# Antibody mutations against an Advenella SCP2 domain-containing protein

The antibody Fv covers a mostly helical surface near the N-terminus of an SCP2 domain-containing protein from Advenella. Small hydrophobic side chains lie there among charged ones, with a strand alongside. All structures and binding effects described here are model predictions, and none is an experimental finding.

Target sequence: MLSDEDIIAVWPARLADREHLVWKGRHLKTSFLFALGERRYLVAIREGQMHVRAASTIVMPQWDFALRADEHVWHAFFQPVPPPEYHDLLAMMKCRRLIIEGNIYAFMSHLLFFKALFTLLRSTEK

Starting antibody: VH: EVQLEESGGGLVTPGGSLRLSCAASGYTFSDYQMSWVRQTPEKRLEWVAFIRSIGGRTSYPDTVKGRFTISRDDAKNTLYLQMSSLQSEDTAMYYCTRTKYGAMDYWGRGTTLTVSS VL: QAVVTQESALTTSPGETVTLTCRSSTGAITLQEAVNWVQEKPDHLFTGLIGATVRRFAGVPVRFSGSLIGGKAALTITGAQTEDEAIYFCALTTSFRFVFGGGTKLTVL

Modelled complex:
């Protein structure tokens, strides 16, 4: 199960280490809500870097789009070798396990960036 | 194993210039961000330069901005620090570091710069 | 510009748990600041221990852990050993800028 430390501290640090991914996202200026059931995080992407805050710490949080799923859905996605139908963001959306809401232009126009971004939260243990 | 080896330190008079080099081995140099950190005679650590692996973006503290330039040659696995307008407060042991998770995981053994009249 | 403050010295004994702290002059340290910890042993031997506040680097013993406690960054050594006698520096990292603390000399008697 991902901790607040993993989502808020480790995730941005892993992105910063992935220079090719930072480069792919260099023109992004967007924010999104990342929801694991009741746990909600505001993720801002700017110049290929990310900043993450617990949504509960923000007065009147705003975002362009939201990615929502139950915590157990995200837990399956974040396994080193995820089960079928949990292995990819679009696969989870197709099966309605993951819901995308709002202004999805940034997400769809940079789909490979977001797919790679979310894989950074998987265990580095093989 | 990761190895970082600094060279090019020496004695310089105030206002002088010097270039430090760092030979990297044991990892894919072009995949990693790199930094220079110095330890003053008072044993304080001070970060002096940072460089990305792709896109060439650099950053510097105000104390060296405009005087120091970090660069890298990925074909030679070498990191550089060009220093100019050197002042006595630049006297330190200079370390080449590799950056991971926003931190310096591997450090070289350092090279000494002395700025003295 | 932040000033990062650490204890100047701490003494512990083998087998004891000791916690080193790191404080910022600008306020409580949160998960928004990436905290890292570096160990200096004799003859200028520097080794990274912790990055991203909580992540041990490969090869770092599990007795070392990073955390946030009461608005300070903390390095905890659970079951200190004599080879842990060293100087420990914390650094705050934001937007590819780094600010080091003054270092804590840990003595293990």
């Amino acid at each position: 199960m991902l901790s607040d430390e993993d989502i808020i501290a480790v995730w941005p640090a892993r992105l910063a280490d992935r220079e090719h991914l930072v480069w792919k996202g260099r023109h992004l200026k967007t924010s999104f809500l990342f929801a694991l059931g009741e746990r909600r995080y505001l993720v801002a992407i700017r110049e290929g870097q990310m900043h993450v805050r617990a949504a509960s710490t923000i007065v009147m949080p705003q975002w362009d789009f939201a990615l929502r799923a139950d915590e157990h859905v995200w837990h399956a996605f974040f396994q080193p070798v995820p089960p079928p139908e949990y292995h990819d963001l679009l696969a989870m959306m197709k099966c309605r396990r993951l819901i995308i809401e709002g202004n999805i232009y940034a997400f769809m126009s940079h789909l490979l960036f977001f797919k790679a971004l979310f894989t950074l939260l998987r265990s580095t243990e093989k | 194993e990761v190895q970082l080896e600094e060279s090019g330190g020496g004695l310089v008079t105030p206002g002088g210039s010097l270039r430090l080099s760092c030979a990297a081995s044991g990892y894919t140099f072009s995949d990693y961000q790199m930094s220079w950190v110095r330890q003053t005679p008072e044993k304080r650590l001070e970060w002096v330069a940072f460089i990305r692996s792709i896109g060439g973006r650099t950053s510097y503290p105000d104390t060296v901005k405009g005087r120091f330039t970090i660069s890298r040659d990925d074909a030679k696995n070498t990191l550089y620090l060009q220093m100019s307008s050197l002042q006595s407060e630049d006297t330190a042991m200079y370390y080449c570091t590799r950056t991971k998770y926003g931190a310096m995981d591997y450090w070289g053994r350092g090279t000494t710069l002395t700025v003295s009249s | 510009q932040a000033v990062v403050t650490q204890e100047s010295a701490l003494t512990t004994s083998p087998g004891e748990t000791v916690t080193l702290t790191c404080r910022s002059s600008t306020g409580a340290i949160t998960l928004q600041e990436a905290v890292n910890w570096v160990q200096e042993k004799p003859d200028h031997l520097f080794t990274g221990l912790i990055g991203a506040t909580v992540r041990r680097f490969a090869g770092v013993p599990v007795r070392f852990s990073g955390s946030l406690i009461g608005g300070k960054a903390a390095l905890t050594i659970t079951g200190a050993q004599t080879e842990d006698e060293a100087i420990y520096f914390c650094a705050l990292t934001t937007s590819f800028r780094f600010v080091f603390g003054g270092g804590t000399k840990l003595t293990v008697l």

Numbering runs sequentially along each chain, and antibody residues are marked heavy or light. At the start, the heavy chain gathers around target E19 and reaches A13, R14 and D17, while the light chain lies over target E5, I8 and V10. Each mutant is made from the running best and compared with it.

Mutant 1. Light R55K changes a CDR-L2 arginine that sits close to another positive charge, target R14. The result is a predicted gain, and the mutation is kept. Lysine is also positive and remains near R14, so the contacts do not explain the improvement.

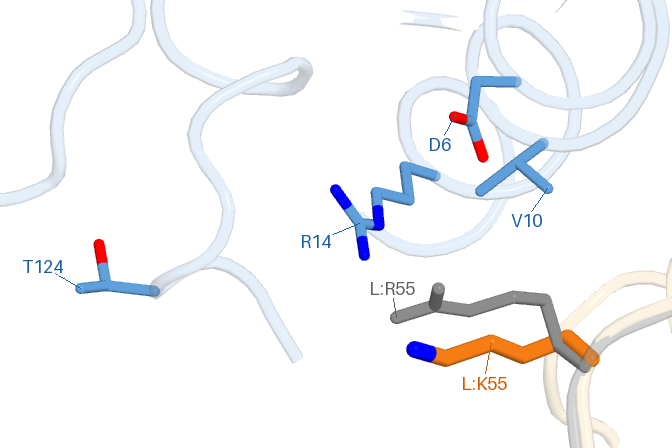
Light R55K is shown near target V10 and R14, with the old side chain gray, the new one orange and target residues blue. The close-ups each come from a single predicted structure, whose polar contacts are dashed; the text counts only contacts that most of the models share.

Mutant 2. Heavy Y101H replaces a CDR-H3 tyrosine that rests against target A13, R14 and K126. It also hydrogen-bonds to the K126 backbone and, through its own backbone, to target D17. The modelled interface deteriorates, so tyrosine stays. Histidine keeps A13 and adds a hydrogen bond to D17, but lets go of R14 and K126. The smaller ring probably cannot span the same surface.

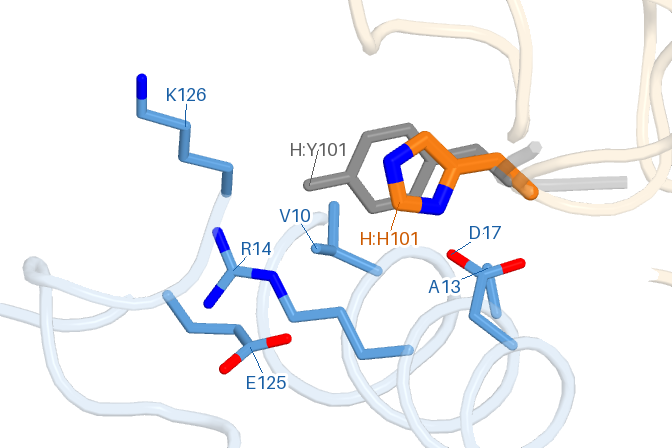
Heavy Y101H is shown with target A13, R14, D17 and K126.

Mutant 3. Heavy K100R alters a CDR-H3 lysine that only grazes target D17 and K126. It is predicted to stabilize the complex and joins light R55K in the running best. Arginine forms a salt bridge with target E125, although heavy Y101 loses its packing against K126 and light L31 its contact with target D4. The longer reach and broad charged tip of arginine likely help it engage the target's C-terminal end.

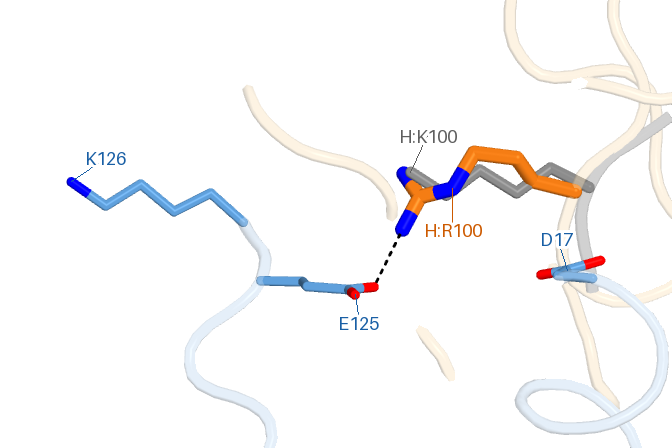
Heavy K100R is shown with target D17, E125 and K126.

Mutant 4. Light L31F puts an aromatic ring in place of the CDR-L1 leucine lying against target E5 and I8. A large predicted loss follows, and the mutation is dropped. Phenylalanine keeps both contacts and adds target A9, but light A52 comes away from target V10. The ring may fit this spot only by shifting the neighboring loop.

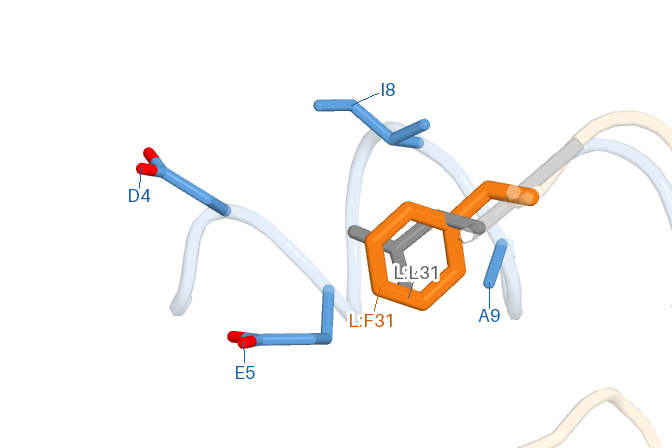
Light L31F is shown with target D4, E5, I8 and A9.

Mutant 5. Heavy Y101H is tried again, now beside heavy R100. In this setting the tyrosine packs against target A13 and R14 and hydrogen-bonds to R14 and E125, with its backbone bonded to D17. The mutant is far inferior by the score and is set aside. Histidine holds only D17, and heavy S53 and I54 lose their hydrogen bonds to target E19. Tyrosine appears to cover the helix better, and may also help seat CDR-H2.

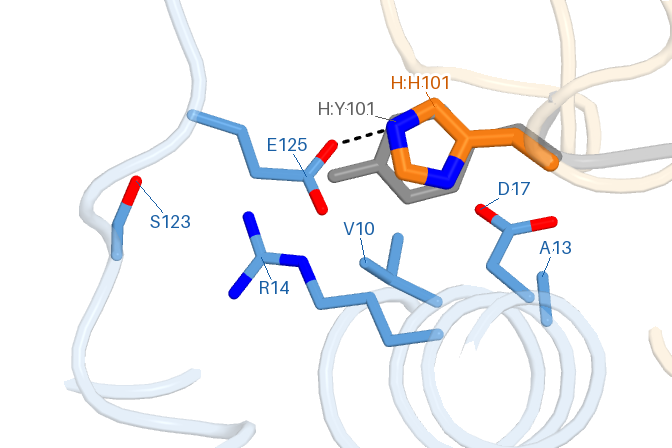
Heavy Y101H is shown with target A13, R14, D17 and E125.

Mutant 6. Heavy R52V removes a CDR-H2 arginine that lies against target E19 and forms a salt bridge with it. The prediction is essentially unchanged, and the running best retains arginine. Valine still touches E19, but the salt bridge goes, as do the E19 hydrogen bonds of heavy S53 and the E19 packing of heavy Q33. These contacts may add little overall, perhaps because polar groups pair nearly as well with water.

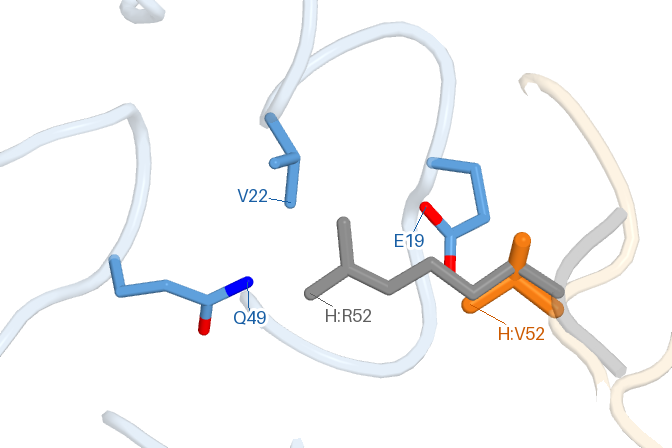
Heavy R52V is shown with target E19, V22 and Q49.

Mutant 7. Heavy R100Y exchanges the arginine paired with target E125 for a neutral aromatic residue. It is predicted to destabilize the complex strongly, so arginine remains. Tyrosine settles against target D17 without a salt bridge. Light L31 picks up target A9, and light K55 leaves R14 and hydrogen-bonds to the target T124 backbone. These additions seem too little to make up for the missing charged side chain.

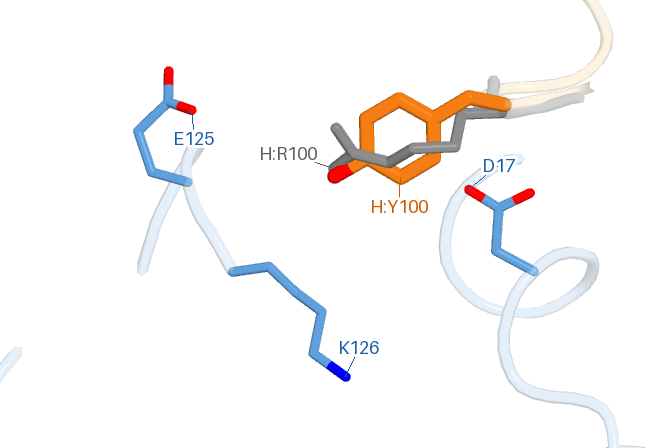
Heavy R100Y is shown with target D17, E125 and K126.

Mutant 8. Light L31I swaps the leucine on target E5 and I8 for its isomer. The modelled interface deteriorates sharply, and leucine is retained. Isoleucine touches the same two residues, yet light A52 loses target V10, as it does with phenylalanine. Since isoleucine has the same size but branches nearer the backbone, shape probably matters here beyond simple hydrophobicity.

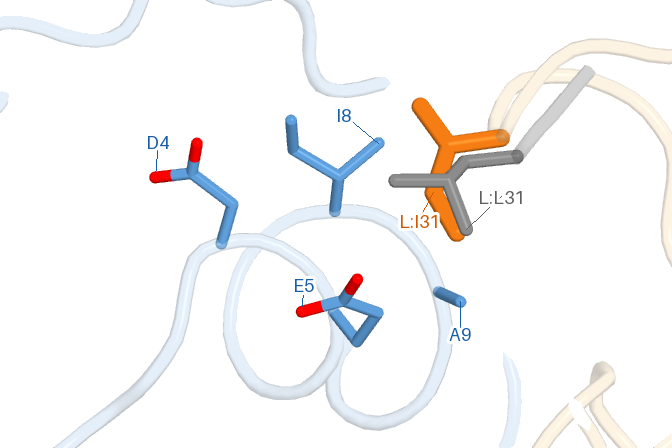
Light L31I is shown with target D4, E5, I8 and A9.

Mutant 9. Heavy R100L puts an aliphatic side chain where arginine makes its salt bridge to target E125. This is a predicted loss, milder than with tyrosine, and is not carried forward. Leucine rests against target K126 instead. Together with the lysine and tyrosine results, this suggests that the position benefits from a long side chain able to make polar contacts with the target's tail.

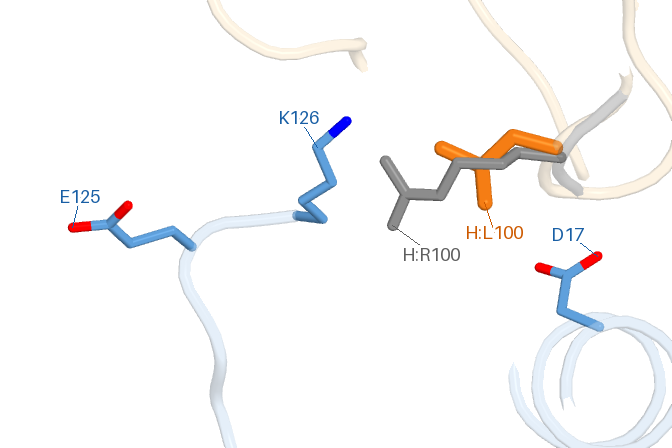
Heavy R100L is shown with target D17, E125 and K126.

Mutant 10. Heavy Q33N shortens a CDR-H1 glutamine that hydrogen-bonds to the target A16 backbone and both packs against and bonds to target E19. By the score it is far inferior, and glutamine stays. Asparagine keeps E19 but misses A16, while heavy S53 and I54 lose their hydrogen bonds to E19. With one methylene fewer, the amide is probably too short to bridge both sites.

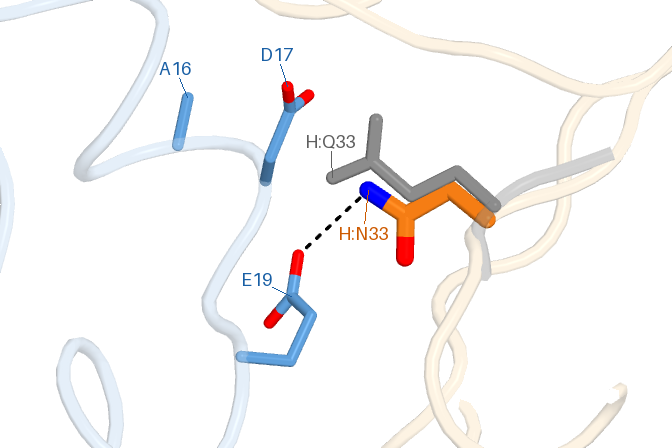
Heavy Q33N is shown with target A16, D17 and E19.

Mutant 11. Light L31R introduces a positive charge at the leucine that contacts target E5 and I8. The predicted loss is large, and the mutant is discarded. The model cannot place the complex reliably, so no new contacts can be described. Despite the nearby acidic residues, all three substitutions point toward a need for leucine's particular nonpolar shape.

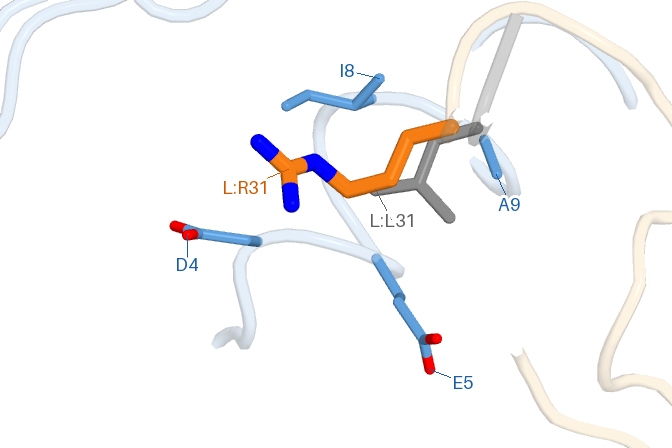
Light L31R is shown with target D4, E5, I8 and A9.

Mutant 12. Heavy G102F adds a bulky side chain at a CDR-H3 glycine that has no consistent contact with the target. The modelled interface improves greatly, and this becomes the running best. Phenylalanine lies across target P12, A13 and A16. Light L31 also regains target D4, and light F96 gains contact with A16. Proline and alanine offer a low, nonpolar surface, and covering it with a flat ring likely accounts for the gain.

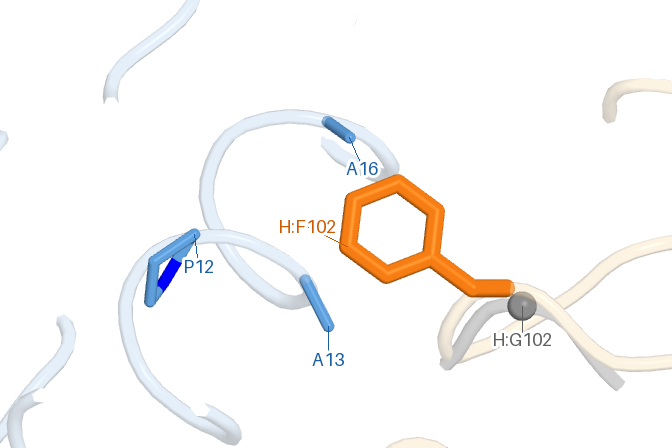
Heavy G102F is shown with target P12, A13 and A16.

Mutant 13. Heavy Q33K places lysine at the glutamine that links the target A16 backbone with E19. The score shows no real difference, so the running best keeps glutamine. Lysine preserves the A16 hydrogen bond and the packing on E19, and trades the E19 hydrogen bond for a salt bridge with target D17. Compared with asparagine, this suggests that reaching A16 matters more than charge.

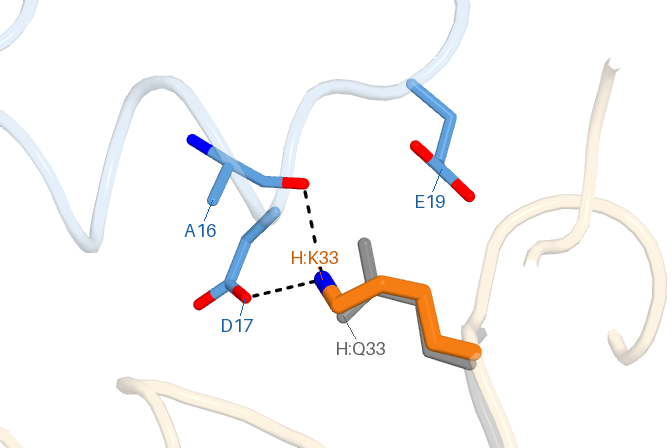
Heavy Q33K is shown with target A16, D17 and E19.

Mutant 14. Light A52V enlarges the CDR-L2 alanine that touches target V10. The mutation is predicted to destabilize the complex and is left out. Valine still meets V10, but heavy F102 loses target P12. The extra bulk may hold the antibody slightly away from the helix.

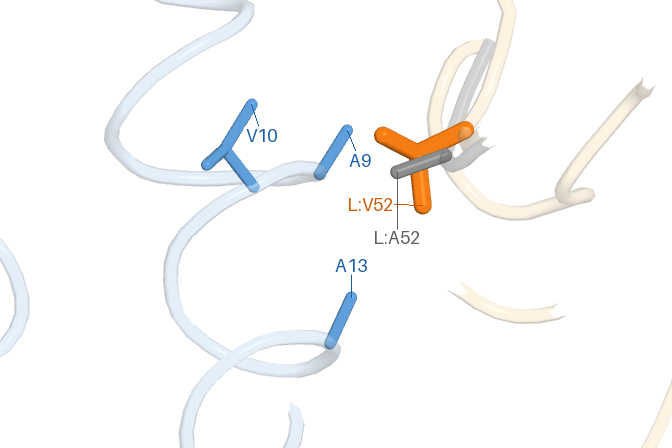
Light A52V is shown with target A9, V10 and A13.

Mutant 15. Light F96G strips away a CDR-L3 ring that rests on target A16. There is neither a clear predicted gain nor a loss, and phenylalanine is kept. Glycine makes no lasting contact with the target. The ring seems to contribute little, possibly because heavy F102 also covers A16.

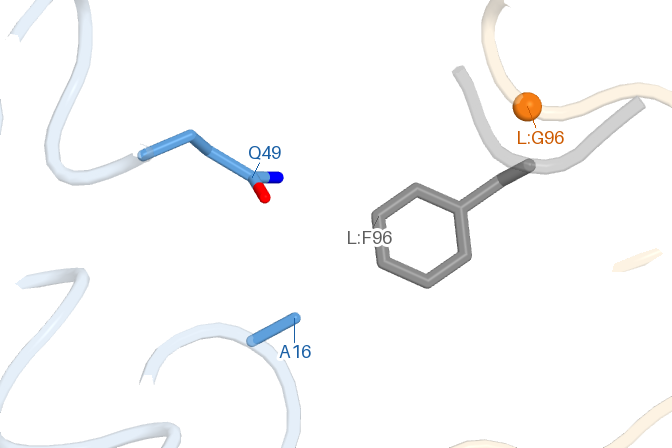
Light F96G is shown with target A16 and Q49.

The best design overall is mutant 12, which carries light R55K and heavy K100R+G102F. It is far superior to the start by the score, and its interface is predicted with confidence.

Final antibody: VH: EVQLEESGGGLVTPGGSLRLSCAASGYTFSDYQMSWVRQTPEKRLEWVAFIRSIGGRTSYPDTVKGRFTISRDDAKNTLYLQMSSLQSEDTAMYYCTRTRYFAMDYWGRGTTLTVSS VL: QAVVTQESALTTSPGETVTLTCRSSTGAITLQEAVNWVQEKPDHLFTGLIGATVKRFAGVPVRFSGSLIGGKAALTITGAQTEDEAIYFCALTTSFRFVFGGGTKLTVL

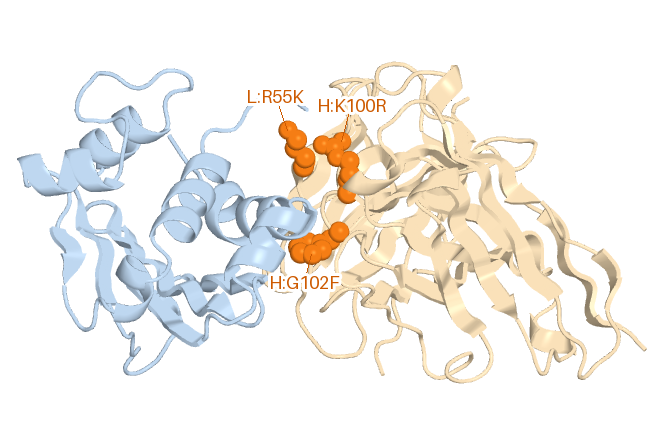
The whole final complex is shown with the target pale blue, the antibody pale orange and the side chains that differ from the start as orange spheres.

On this target, the predictions favor close coverage of the N-terminal helical surface by CDR-H3. Phenylalanine at heavy 102 covers target P12, A13 and A16 and gives the largest predicted gain, while tyrosine at heavy 101 spans A13 and R14. Arginine is the preferred residue tried at heavy 100, where it reaches the target's tail. In the final model it bonds to the K126 backbone rather than E125, so its exact partner is uncertain. Heavy 33 appears to need a long hydrogen-bond donor, glutamine or lysine, that reaches the target A16 backbone.

On the light chain, the predictions favor leucine at 31 against target E5 and I8, a small alanine at 52 against V10, and lysine over arginine at 55. Heavy R52 tolerates valine and light F96 tolerates glycine, so these side chains look less important. The changes to avoid are histidine at heavy 101, tyrosine or leucine at heavy 100, a shorter amide at heavy 33, extra bulk at light 52, and aromatic, beta-branched or positively charged replacements at light 31.